# Fitting an antibody to a hydrophobic patch with an acidic edge

The site on this target, a carrier domain-containing protein, posed a mixed chemical problem. Its largely helical surface placed methionine, valine and isoleucine beside two aspartates, with a tyrosine on a nearby loop. Burying nonpolar side chains is generally favorable, whereas stripping water from a carboxylate is costly unless a partner compensates.

Target sequence: MSENRKKYDDAFIEVLEIEPEDLNEKLEYSSIETWDSVGHMALIAELEDVFEVSLEMDDVIDFGSYHTGLKTMEKYGVAF

Starting antibody Fv: VH: QVQLVQSGAEVKKPGASVKVSCKASGYNFDGYLINWVRQAPRQGLEWMGMIAPFLGLARYAQKFKDRVTMTRDTSTSTVYMELSSLRSEDTAVYYCARVPVGDDGSRAFDYWGQGTLVTVSS VL: DIVMTQTPLSLSVTPGQPASISCRSSESLLSDDGINALYWYLHKPGQPPQLLIYLVSNRFSGVPDRFSGSGSGTDFTLKISRVEAEDVGVYYCMQSVDYPHTFGGGTKVEIK

Modelled complex:
């Protein structure tokens, strides 16, 4: 697991208050109580801070799952 | 079953504001955008902006950014478009339209409201 | 802004005959994801616009298979294999690759 993958995973765990086991293909917006609109914006802000990027509105909207988010961060130069 | 029901026609004077509502029903409000499009008499369709109601994020066409505000009320599944400093050329039918958010990158306007005629005259 | 140009401006068709509408964009509609962000709508008299085709060639739910879309880059086509009376209205293409989203000027389809 790359250092960036660990940072990405840690952001989800901390912001959404979940366990490492919850980081899977089923983890999507609204699939757990903590990933609601408030949790979403907090998660985006943490990822932006950790990776020193600023996501465009379309990318924030389309950040729909744990897996999709990896692809989004790659658009911004984050290598996993 | 998907419906977008807009508020009724309005007559305004130049310099006034108008606020058009768009009430959504028959679907889960999460995961959908609402876009606003207008059509002036004998003209085509003009995109004004969009709102992601579930996130509270909005984007406006540059042409309108100083005069348009889009808001939502999640408790009533309603979005609003307010256009200020009205001019006669703002006379148009205003539509709200729904956009599903998915992983295919589509921004198709799949369901439209019935339209709201706004007439601006002195 | 991306300019969307439709031809013809109007089209008068005998029922049961084919129709073809062209939409050309001033810039490529190919997104970073490799998809062409092009859509077709029909605006029937007295009704709001309705979605026909999304992402160039996908028919929206309930749209008859006589409607088909094709094209890539800057050149796109909507075809109606057999025009019916309920197909009367103004057809618009739209792009979503850039902001503002822009529409073509419309093609009016009539039955002669």
């Amino acid at each position: 697991m790359s250092e960036n993958r660990k940072k990405y995973d840690d952001a989800f765990i901390e912001v959404l208050e979940i366990e490492p086991e919850d980081l899977n293909e089923k983890l999507e917006y609204s699939s757990i109580e903590t990933w609601d609109s408030v949790g979403h914006m907090a998660l985006i802000a943490e990822l932006e801070d950790v990776f020193e990027v600023s996501l465009e509105m379309d990318d924030v909207i389309d950040f729909g799952s744990y897996h999709t988010g990896l692809k989004t961060m790659e658009k911004y130069g984050v290598a996993f | 079953q998907v419906q977008l029901v807009q508020s009724g026609a309005e007559v305004k004077k130049p310099g006034a504001s108008v606020k058009v509502s768009c009430k959504a029903s028959g679907y889960n409000f999460d995961g959908y955008l609402i876009n606003w499009v207008r059509q002036a008499p004998r003209q085509g369709l003009e995109w004004m902006g969009m709102i992601a109601p579930f996130l509270g994020l909005a984007r406006y066409a540059q042409k309108f950014k100083d005069r348009v505000t889009m808001t939502r009320d999640t408790s009533t599944s309603t979005v609003y478009m307010e256009l200020s400093s009205l001019r006669s050329e703002d006379t148009a039918v205003y539509y709200c339209a729904r956009v599903p958010v998915g992983d295919d990158g589509s921004r198709a306007f799949d369901y439209w409201g019935q339209g709201t005629l706004v007439t601006v005259s002195s | 802004d991306i300019v969307m140009t439709q031809t013809p401006l109007s089209l008068s068709v005998t029922p049961g005959q084919p129709a073809s509408i062209s939409c050309r964009s001033s810039e490529s509609l190919l997104s970073d994801d490799g998809i062409n962000a092009l859509y077709w709508y029909l605006h029937k008299p007295g009704q709001p616009p309705q979605l026909l085709i999304y992402l160039v060639s996908n028919r929206f739910s309930g749209v008859p298979d006589r409607f088909s879309g094709s094209g890539s880059g800057t050149d796109f086509t909507l075809k109606i294999s057999r025009v019916e009376a309920e197909d009367v209205g103004v057809y618009y293409c739209m792009q979503s690759v850039d902001y503002p989203h822009t529409f073509g000027g419309g093609t009016k389809v009539e039955i002669k």

The prefixes H: and L: mark the binder's heavy and light chains, and unprefixed residues belong to the target. Numbering is sequential along each chain. All structures and changes in binding were computed, and none was measured. Each mutant was built on, and compared with, the best design so far, called the incumbent.

## H:Asp30Ile and H:Leu57Gly

The predicted effect of H:Asp30Ile with H:Leu57Gly was strongly unfavorable for binding. In the starting design, H:Leu57 in CDR-H2 lay against Met57, while H:Asp30 in CDR-H1 only grazed Tyr29 and Ser30. The mutant could not be placed reliably. Glycine probably removed useful hydrophobic contact, although the two changes were not separated.

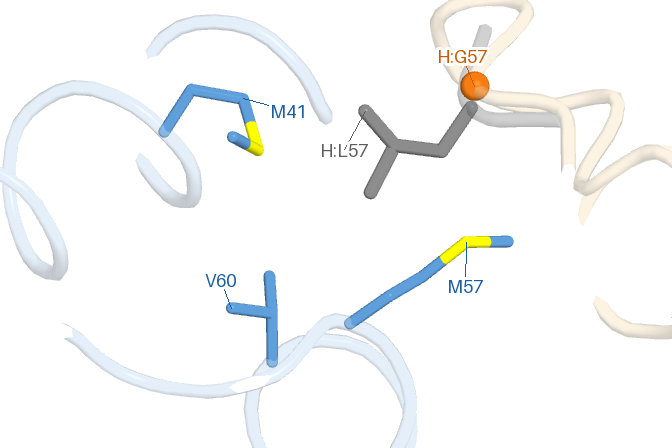
H:Leu57Gly is overlaid on the earlier pose, with the old side chain gray, the new residue orange, and target Met41, Met57 and Val60 blue. These views use one predicted model apiece and draw its polar contacts as dashes; the description keeps to bonds found in a majority of the models.

## H:Leu33Asp and H:Arg59Gly

The mutant carrying H:Leu33Asp and H:Arg59Gly was predicted to be an impaired binder. H:Leu33 in CDR-H1 had touched Ile61, and H:Arg59 in CDR-H2 had rested on Met57. No dependable pose emerged afterward. Either a carboxylate facing isoleucine or the loss of arginine's long side chain could have been responsible.

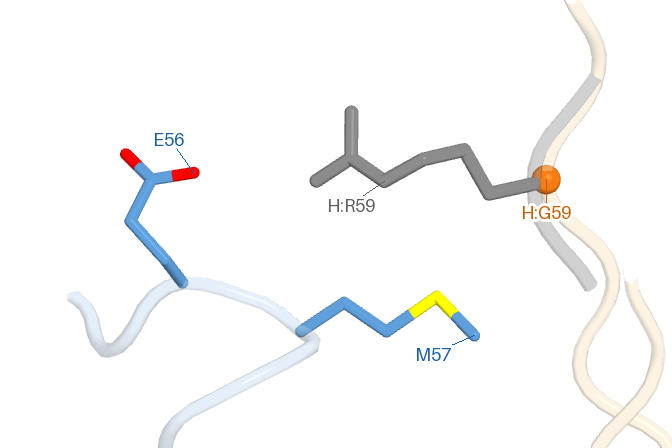
H:Arg59Gly is overlaid on the earlier pose beside Glu56 and Met57.

## H:Arg107Asp and L:Tyr99Asn

With H:Arg107Asp and L:Tyr99Asn in place, the binder was predicted to fall far below the incumbent. H:Arg107 in CDR-H3 had formed salt bridges with Asp58 and Asp62, while L:Tyr99 in CDR-L3 had leaned on Asp58 and hydrogen-bonded to it. The new geometry was uncertain, but reversing the charge plausibly brought repulsion, and asparagine may have lacked tyrosine's reach.

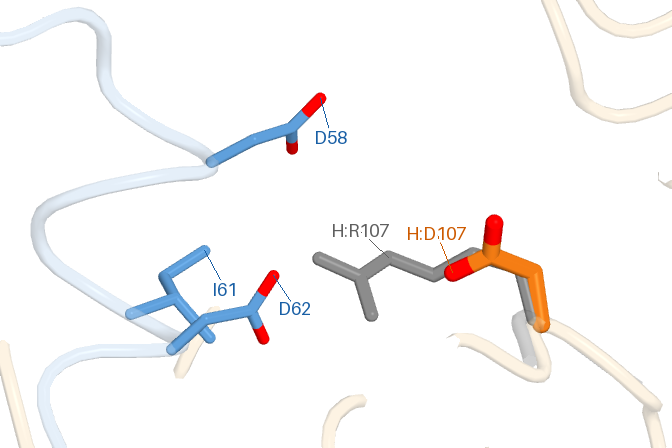
H:Arg107Asp is overlaid on the earlier pose near Asp58, Ile61 and Asp62.

## H:Leu55Ile

Predicted binding deteriorated after H:Leu55Ile. This CDR-H2 leucine had nestled among Ser37, His40 and Ile61, and its isomer yielded no trustworthy pose. Isoleucine is similarly hydrophobic but branches closer to the backbone, so the result suggested that shape mattered here.

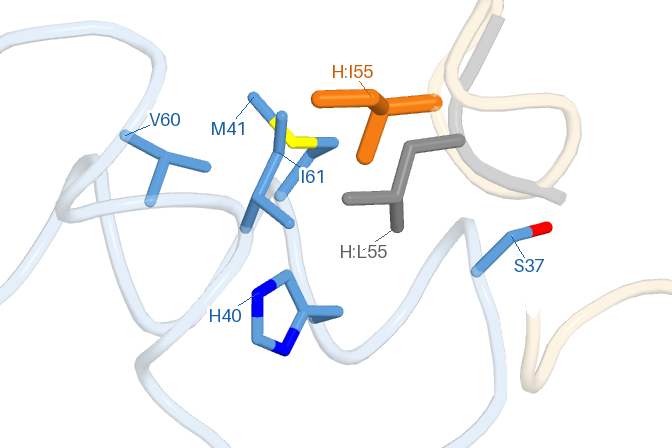
H:Leu55Ile is shown among Ser37, His40, Met41, Val60 and Ile61.

## H:Ala58Thr

The computed effect of H:Ala58Thr was favorable for binding, and this mutant became the incumbent. Both alanine and threonine at this CDR-H2 position merely brushed Met57, so the contacts did not explain the gain.

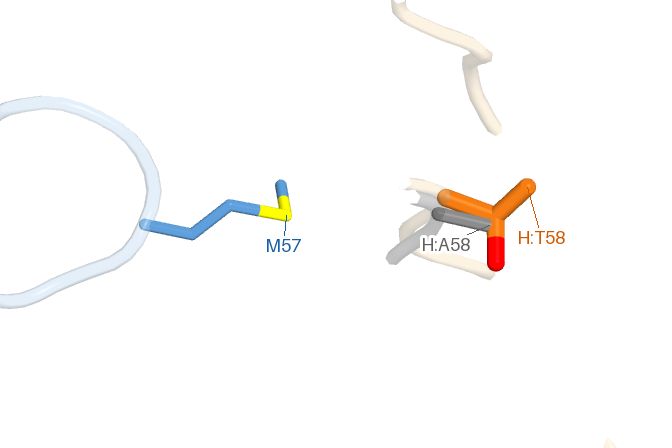
H:Ala58Thr is shown beside Met57.

## H:Gly102Glu

For H:Gly102Glu, the predicted verdict was a poorer binder. The CDR-H3 glycine had made only glancing contact with Asp62, and the mutant's placement was unresolved. An added negative charge near that aspartate was a plausible cause.

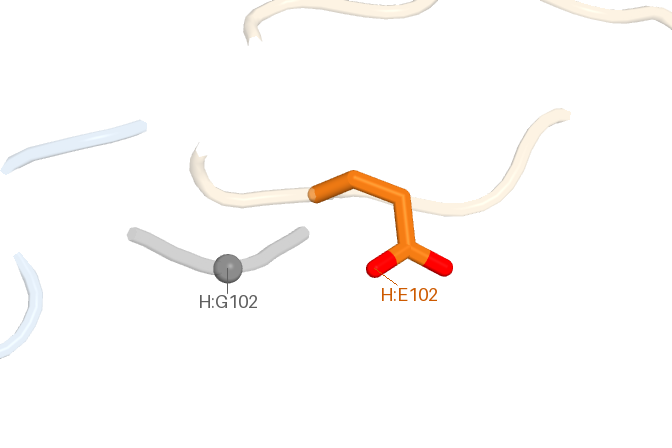
H:Gly102Glu is shown with no target residue close enough to draw.

## H:Leu57Ile

With H:Leu57Ile in place, the binder roughly matched the incumbent in predicted binding, and the change was not kept. Isoleucine retained leucine's contact with Met57 and also reached Ile61. However, H:Leu33 lost Ile61 and H:Arg59 lost Met57, so gains and losses may have cancelled.

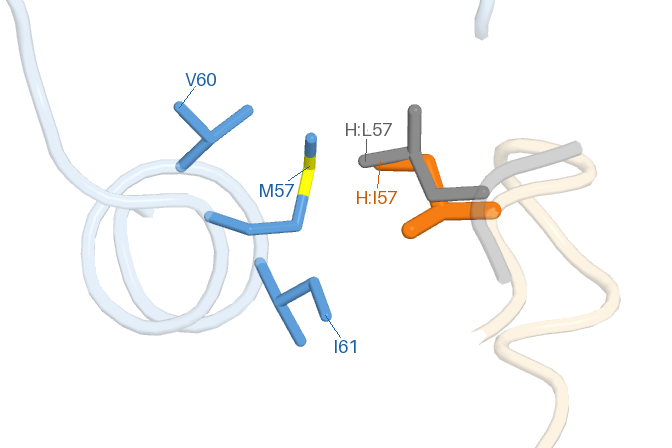
H:Leu57Ile is shown with Met57, Val60 and Ile61.

## H:Thr58Ile

Modelled binding improved after H:Thr58Ile, which was carried forward. Like threonine, isoleucine scarcely met Met57, but neighboring H:Leu57 now reached Val60 as well. The benefit was therefore possibly indirect. Threonine and isoleucine are both beta-branched and favor extended backbones, which may have helped to position the adjacent side chains.

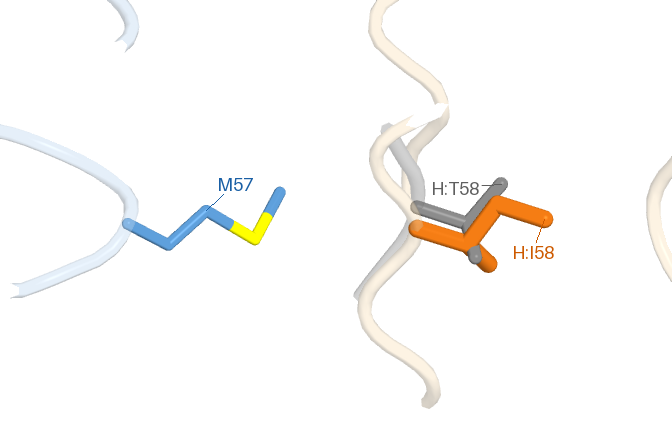
H:Thr58Ile is shown beside Met57.

## H:Leu55Tyr and H:Leu57Trp

Together, H:Leu55Tyr and H:Leu57Trp had an unfavorable predicted effect. H:Leu55 had by now contacted Ser37, His40, Met41 and Ile61, of which tyrosine kept only Met41. Tryptophan held Met57 and Val60 and added Ile61, but the binder shifted on the target.

H:Phe54 left Tyr29 for Ser37 and Val38, H:Asp30 gained a backbone hydrogen bond to Ser37, and both H:Ala52 and H:Val101 lost Ile61. The larger rings apparently could not be accommodated together in the original arrangement.

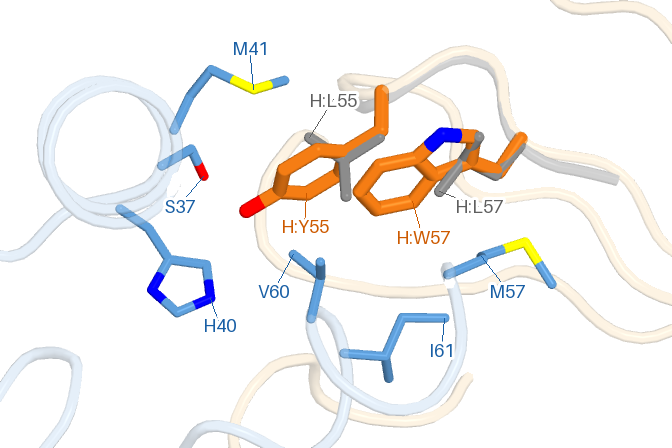
H:Leu55Tyr and H:Leu57Trp are shown near Ser37, His40, Met41, Met57, Val60 and Ile61, with the old binder overlaid on the new pose.

## H:Phe54Trp and H:Gly102Thr

The mutant combining H:Phe54Trp and H:Gly102Thr was predicted to be a greatly improved binder and became the incumbent. In CDR-H2, tryptophan preserved phenylalanine's contact with Tyr29 and its backbone hydrogen bond to Ser37. H:Thr102 made no lasting target contact, where glycine had skimmed Asp62. The broader indole ring may have covered Tyr29 better, or threonine may have steadied CDR-H3, but neither change was tested alone.

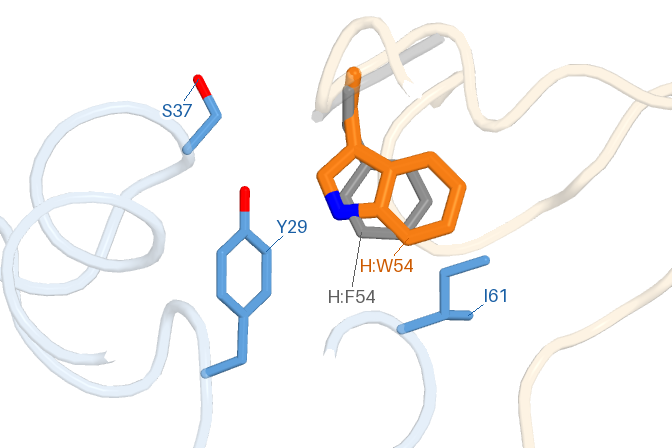
H:Phe54Trp is shown with Tyr29, Ser37 and Ile61.

## H:Leu57Glu

With H:Leu57Glu, the binder was predicted to underperform the incumbent by a wide margin. Glutamate stayed against Met57 but lost Val60, while H:Trp54 gained Ile61. The likely cost was partial burial of a charge against nonpolar side chains that could not replace its water.

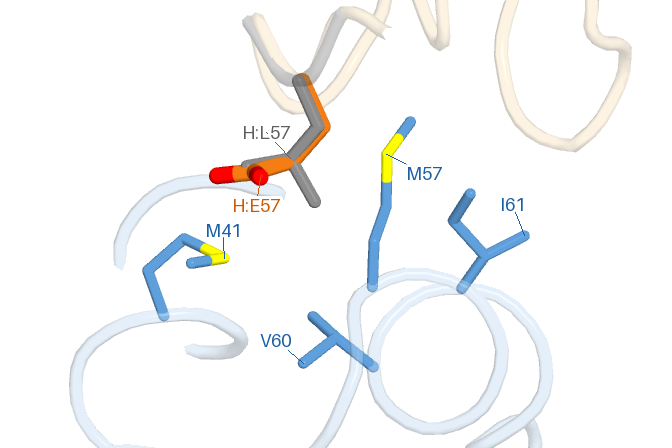
H:Leu57Glu is shown with Met41, Met57, Val60 and Ile61.

## H:Leu57Ile in the new background

Computed binding deteriorated when H:Leu57Ile was made in this incumbent. Isoleucine kept Met57 and Val60 and added Ile61, while H:Trp54 gained Ile61 and H:Val101 gained Asp62. Against that, H:Trp54 lost its backbone hydrogen bond to Ser37, and H:Leu55 lost Met41. Those losses may have outweighed the extra packing. The same change had earlier been about neutral, so its effect appeared to depend on its surroundings.

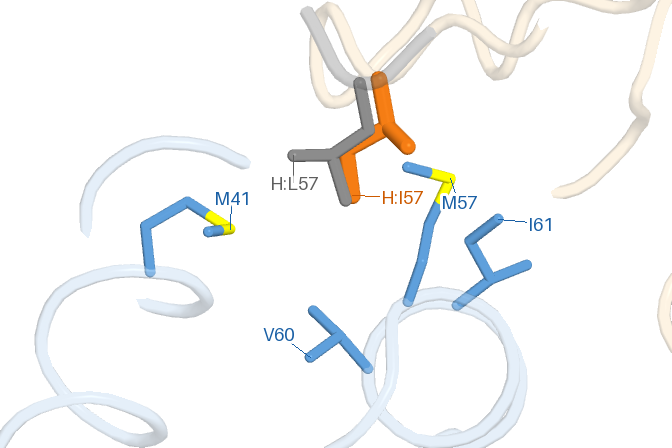
H:Leu57Ile is shown with Met41, Met57, Val60 and Ile61.

## H:Trp54His and H:Arg59Met

The modelled effect of H:Trp54His with H:Arg59Met was strongly unfavorable. Histidine still met Tyr29 and methionine still met Met57, but the backbone hydrogen bond to Ser37 disappeared. So did a hydrogen bond from H:Asp30 to Tyr29 and the contact of H:Leu55 with Met41. A new salt bridge between L:Asp33 and Lys75 evidently did not compensate. The smaller ring may have loosened this region, although the methionine could also have contributed.

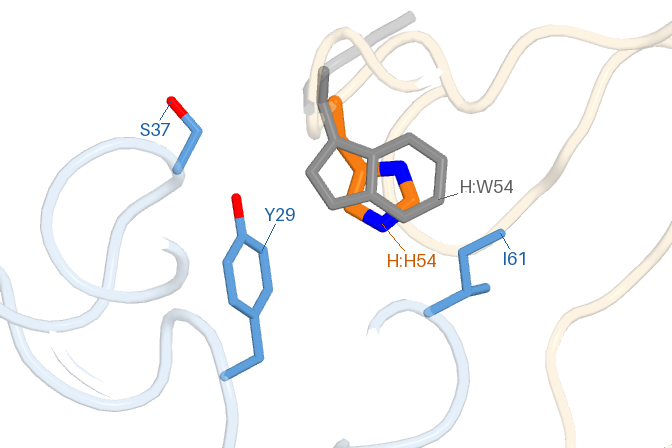
H:Trp54His is shown with Tyr29, Ser37 and Ile61.

## H:Leu57Ile and H:Ile58Ser

For H:Leu57Ile with H:Ile58Ser, the predicted verdict was a severely impaired binder. H:Ile57 touched Met57 but not Val60, and serine, like its predecessor, only grazed Met57. H:Trp54 gained Ile61, but the hydrogen bonds to Tyr29 and Ser37 vanished, as did H:Leu55's contact with Met41. Because H:Leu57Ile alone had cost less, serine probably added to the damage, consistent with a supporting role for H:Ile58.

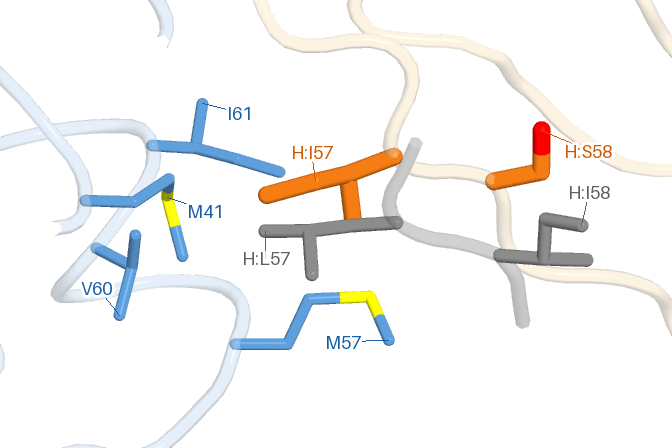
H:Leu57Ile and H:Ile58Ser are shown with Met41, Met57, Val60 and Ile61.

## H:Arg107His

With H:Arg107His in place, the binder trailed far behind the incumbent in predicted binding. The salt bridges to Asp58 and Asp62 were lost, histidine found no stable partner on the target, and the pose moved. Being shorter and mostly uncharged at neutral pH, histidine presumably could not span the two carboxylates.

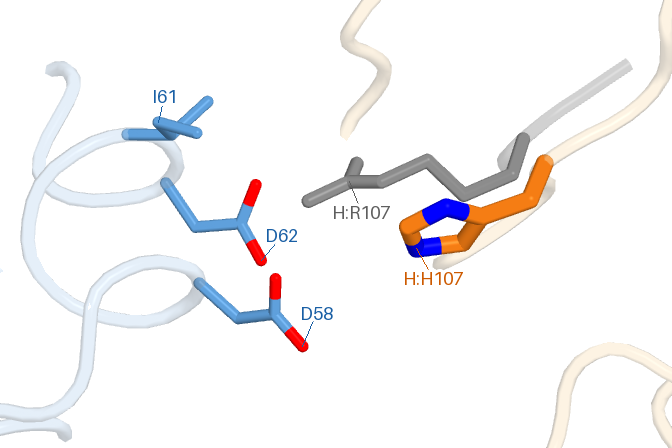
H:Arg107His is shown with Asp58, Ile61 and Asp62.

## H:Trp54Asn

Predicted binding deteriorated sharply after H:Trp54Asn. Tryptophan had supplied the Tyr29 contact and the backbone hydrogen bond to Ser37, whereas the mutant had no reliable placement. This single change suggested that a small polar amide could not replace a broad aromatic surface.

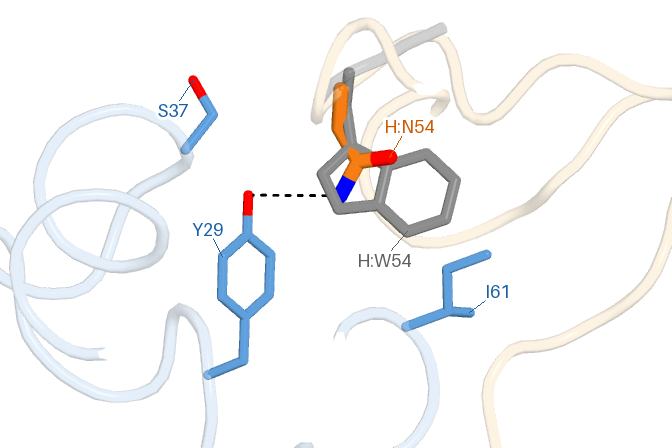
H:Trp54Asn is shown with Tyr29, Ser37 and Ile61.

## H:Arg107Tyr and L:Val56Ala

The expected effect of H:Arg107Tyr with L:Val56Ala was highly unfavorable for binding. No convincing complex was obtained. L:Val56 in CDR-L2 had made no persistent target contact, so losing arginine's salt bridges to Asp58 and Asp62 was the likelier cause, in keeping with the histidine result.

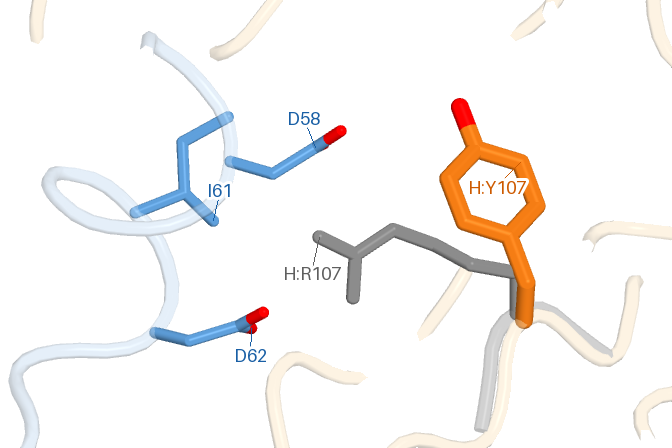
H:Arg107Tyr is overlaid on the earlier pose near Asp58, Ile61 and Asp62.

## H:Ala108Tyr and L:Ile35Asn

The mutant with H:Ala108Tyr and L:Ile35Asn was predicted to be a roughly equivalent binder, and the incumbent stayed. These positions, in CDR-H3 and CDR-L1 respectively, did not consistently engage the target before or after, which probably explained their tolerance.

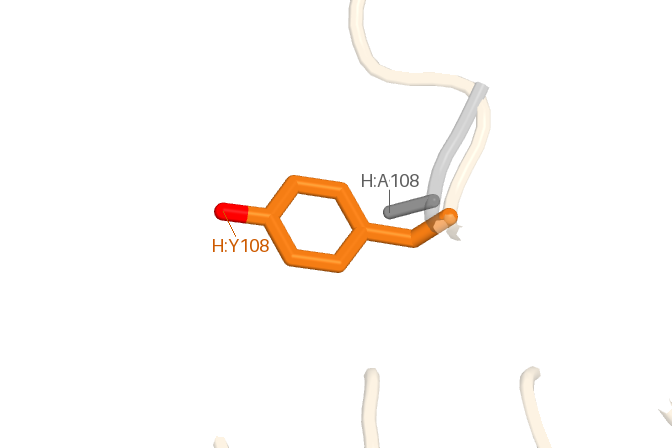
H:Ala108Tyr is shown with no target residue close enough to draw.

## The resulting design and the target's preferences

The best design carried H:Phe54Trp, H:Ala58Ile (by way of threonine) and H:Gly102Thr. It was predicted to bind far better than the start, and its interface was modelled with confidence.

Final sequence: VH: QVQLVQSGAEVKKPGASVKVSCKASGYNFDGYLINWVRQAPRQGLEWMGMIAPWLGLIRYAQKFKDRVTMTRDTSTSTVYMELSSLRSEDTAVYYCARVPVTDDGSRAFDYWGQGTLVTVSS VL: DIVMTQTPLSLSVTPGQPASISCRSSESLLSDDGINALYWYLHKPGQPPQLLIYLVSNRFSGVPDRFSGSGSGTDFTLKISRVEAEDVGVYYCMQSVDYPHTFGGGTKVEIK

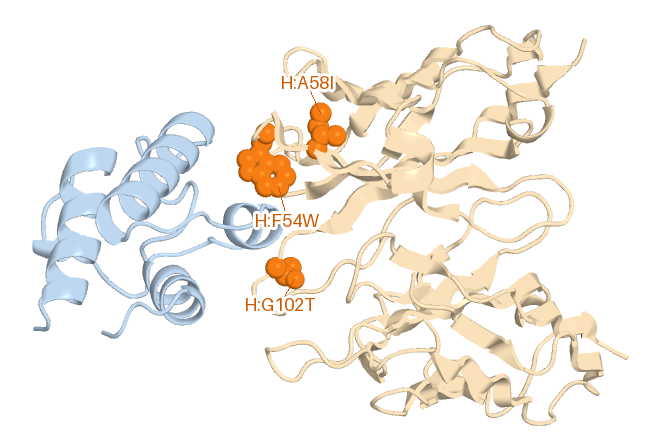
The final complex is shown with the target pale blue, the binder pale orange, and side chains that differ from the start as orange spheres.

At the acidic edge, the predictions favored a long, positively charged side chain, H:Arg107, bridging Asp58 and Asp62. L:Tyr99 added a hydrogen bond to Asp58, although its contribution was never isolated. At Tyr29 they favored a large aromatic residue, H:Trp54, accompanied by its backbone hydrogen bond to Ser37 and by H:Asp30's hydrogen bond to the tyrosine.

Over the hydrophobic patch they favored leucines, with H:Leu55 against Ser37, His40, Met41 and Ile61, and H:Leu57 against Met57 and Val60. H:Leu33, H:Ala52 and H:Val101 surrounded Ile61, and H:Arg59 flanked Met57. Beta-branched H:Ile58 was preferred despite hardly touching the target.

The predictions argued against replacing H:Arg107, putting small polar residues in place of H:Trp54, introducing acids at heavy-chain positions 57 or 102, and swapping either CDR-H2 leucine for isoleucine or both for aromatic rings. Extra contacts brought no predicted benefit when they came at the expense of established ones.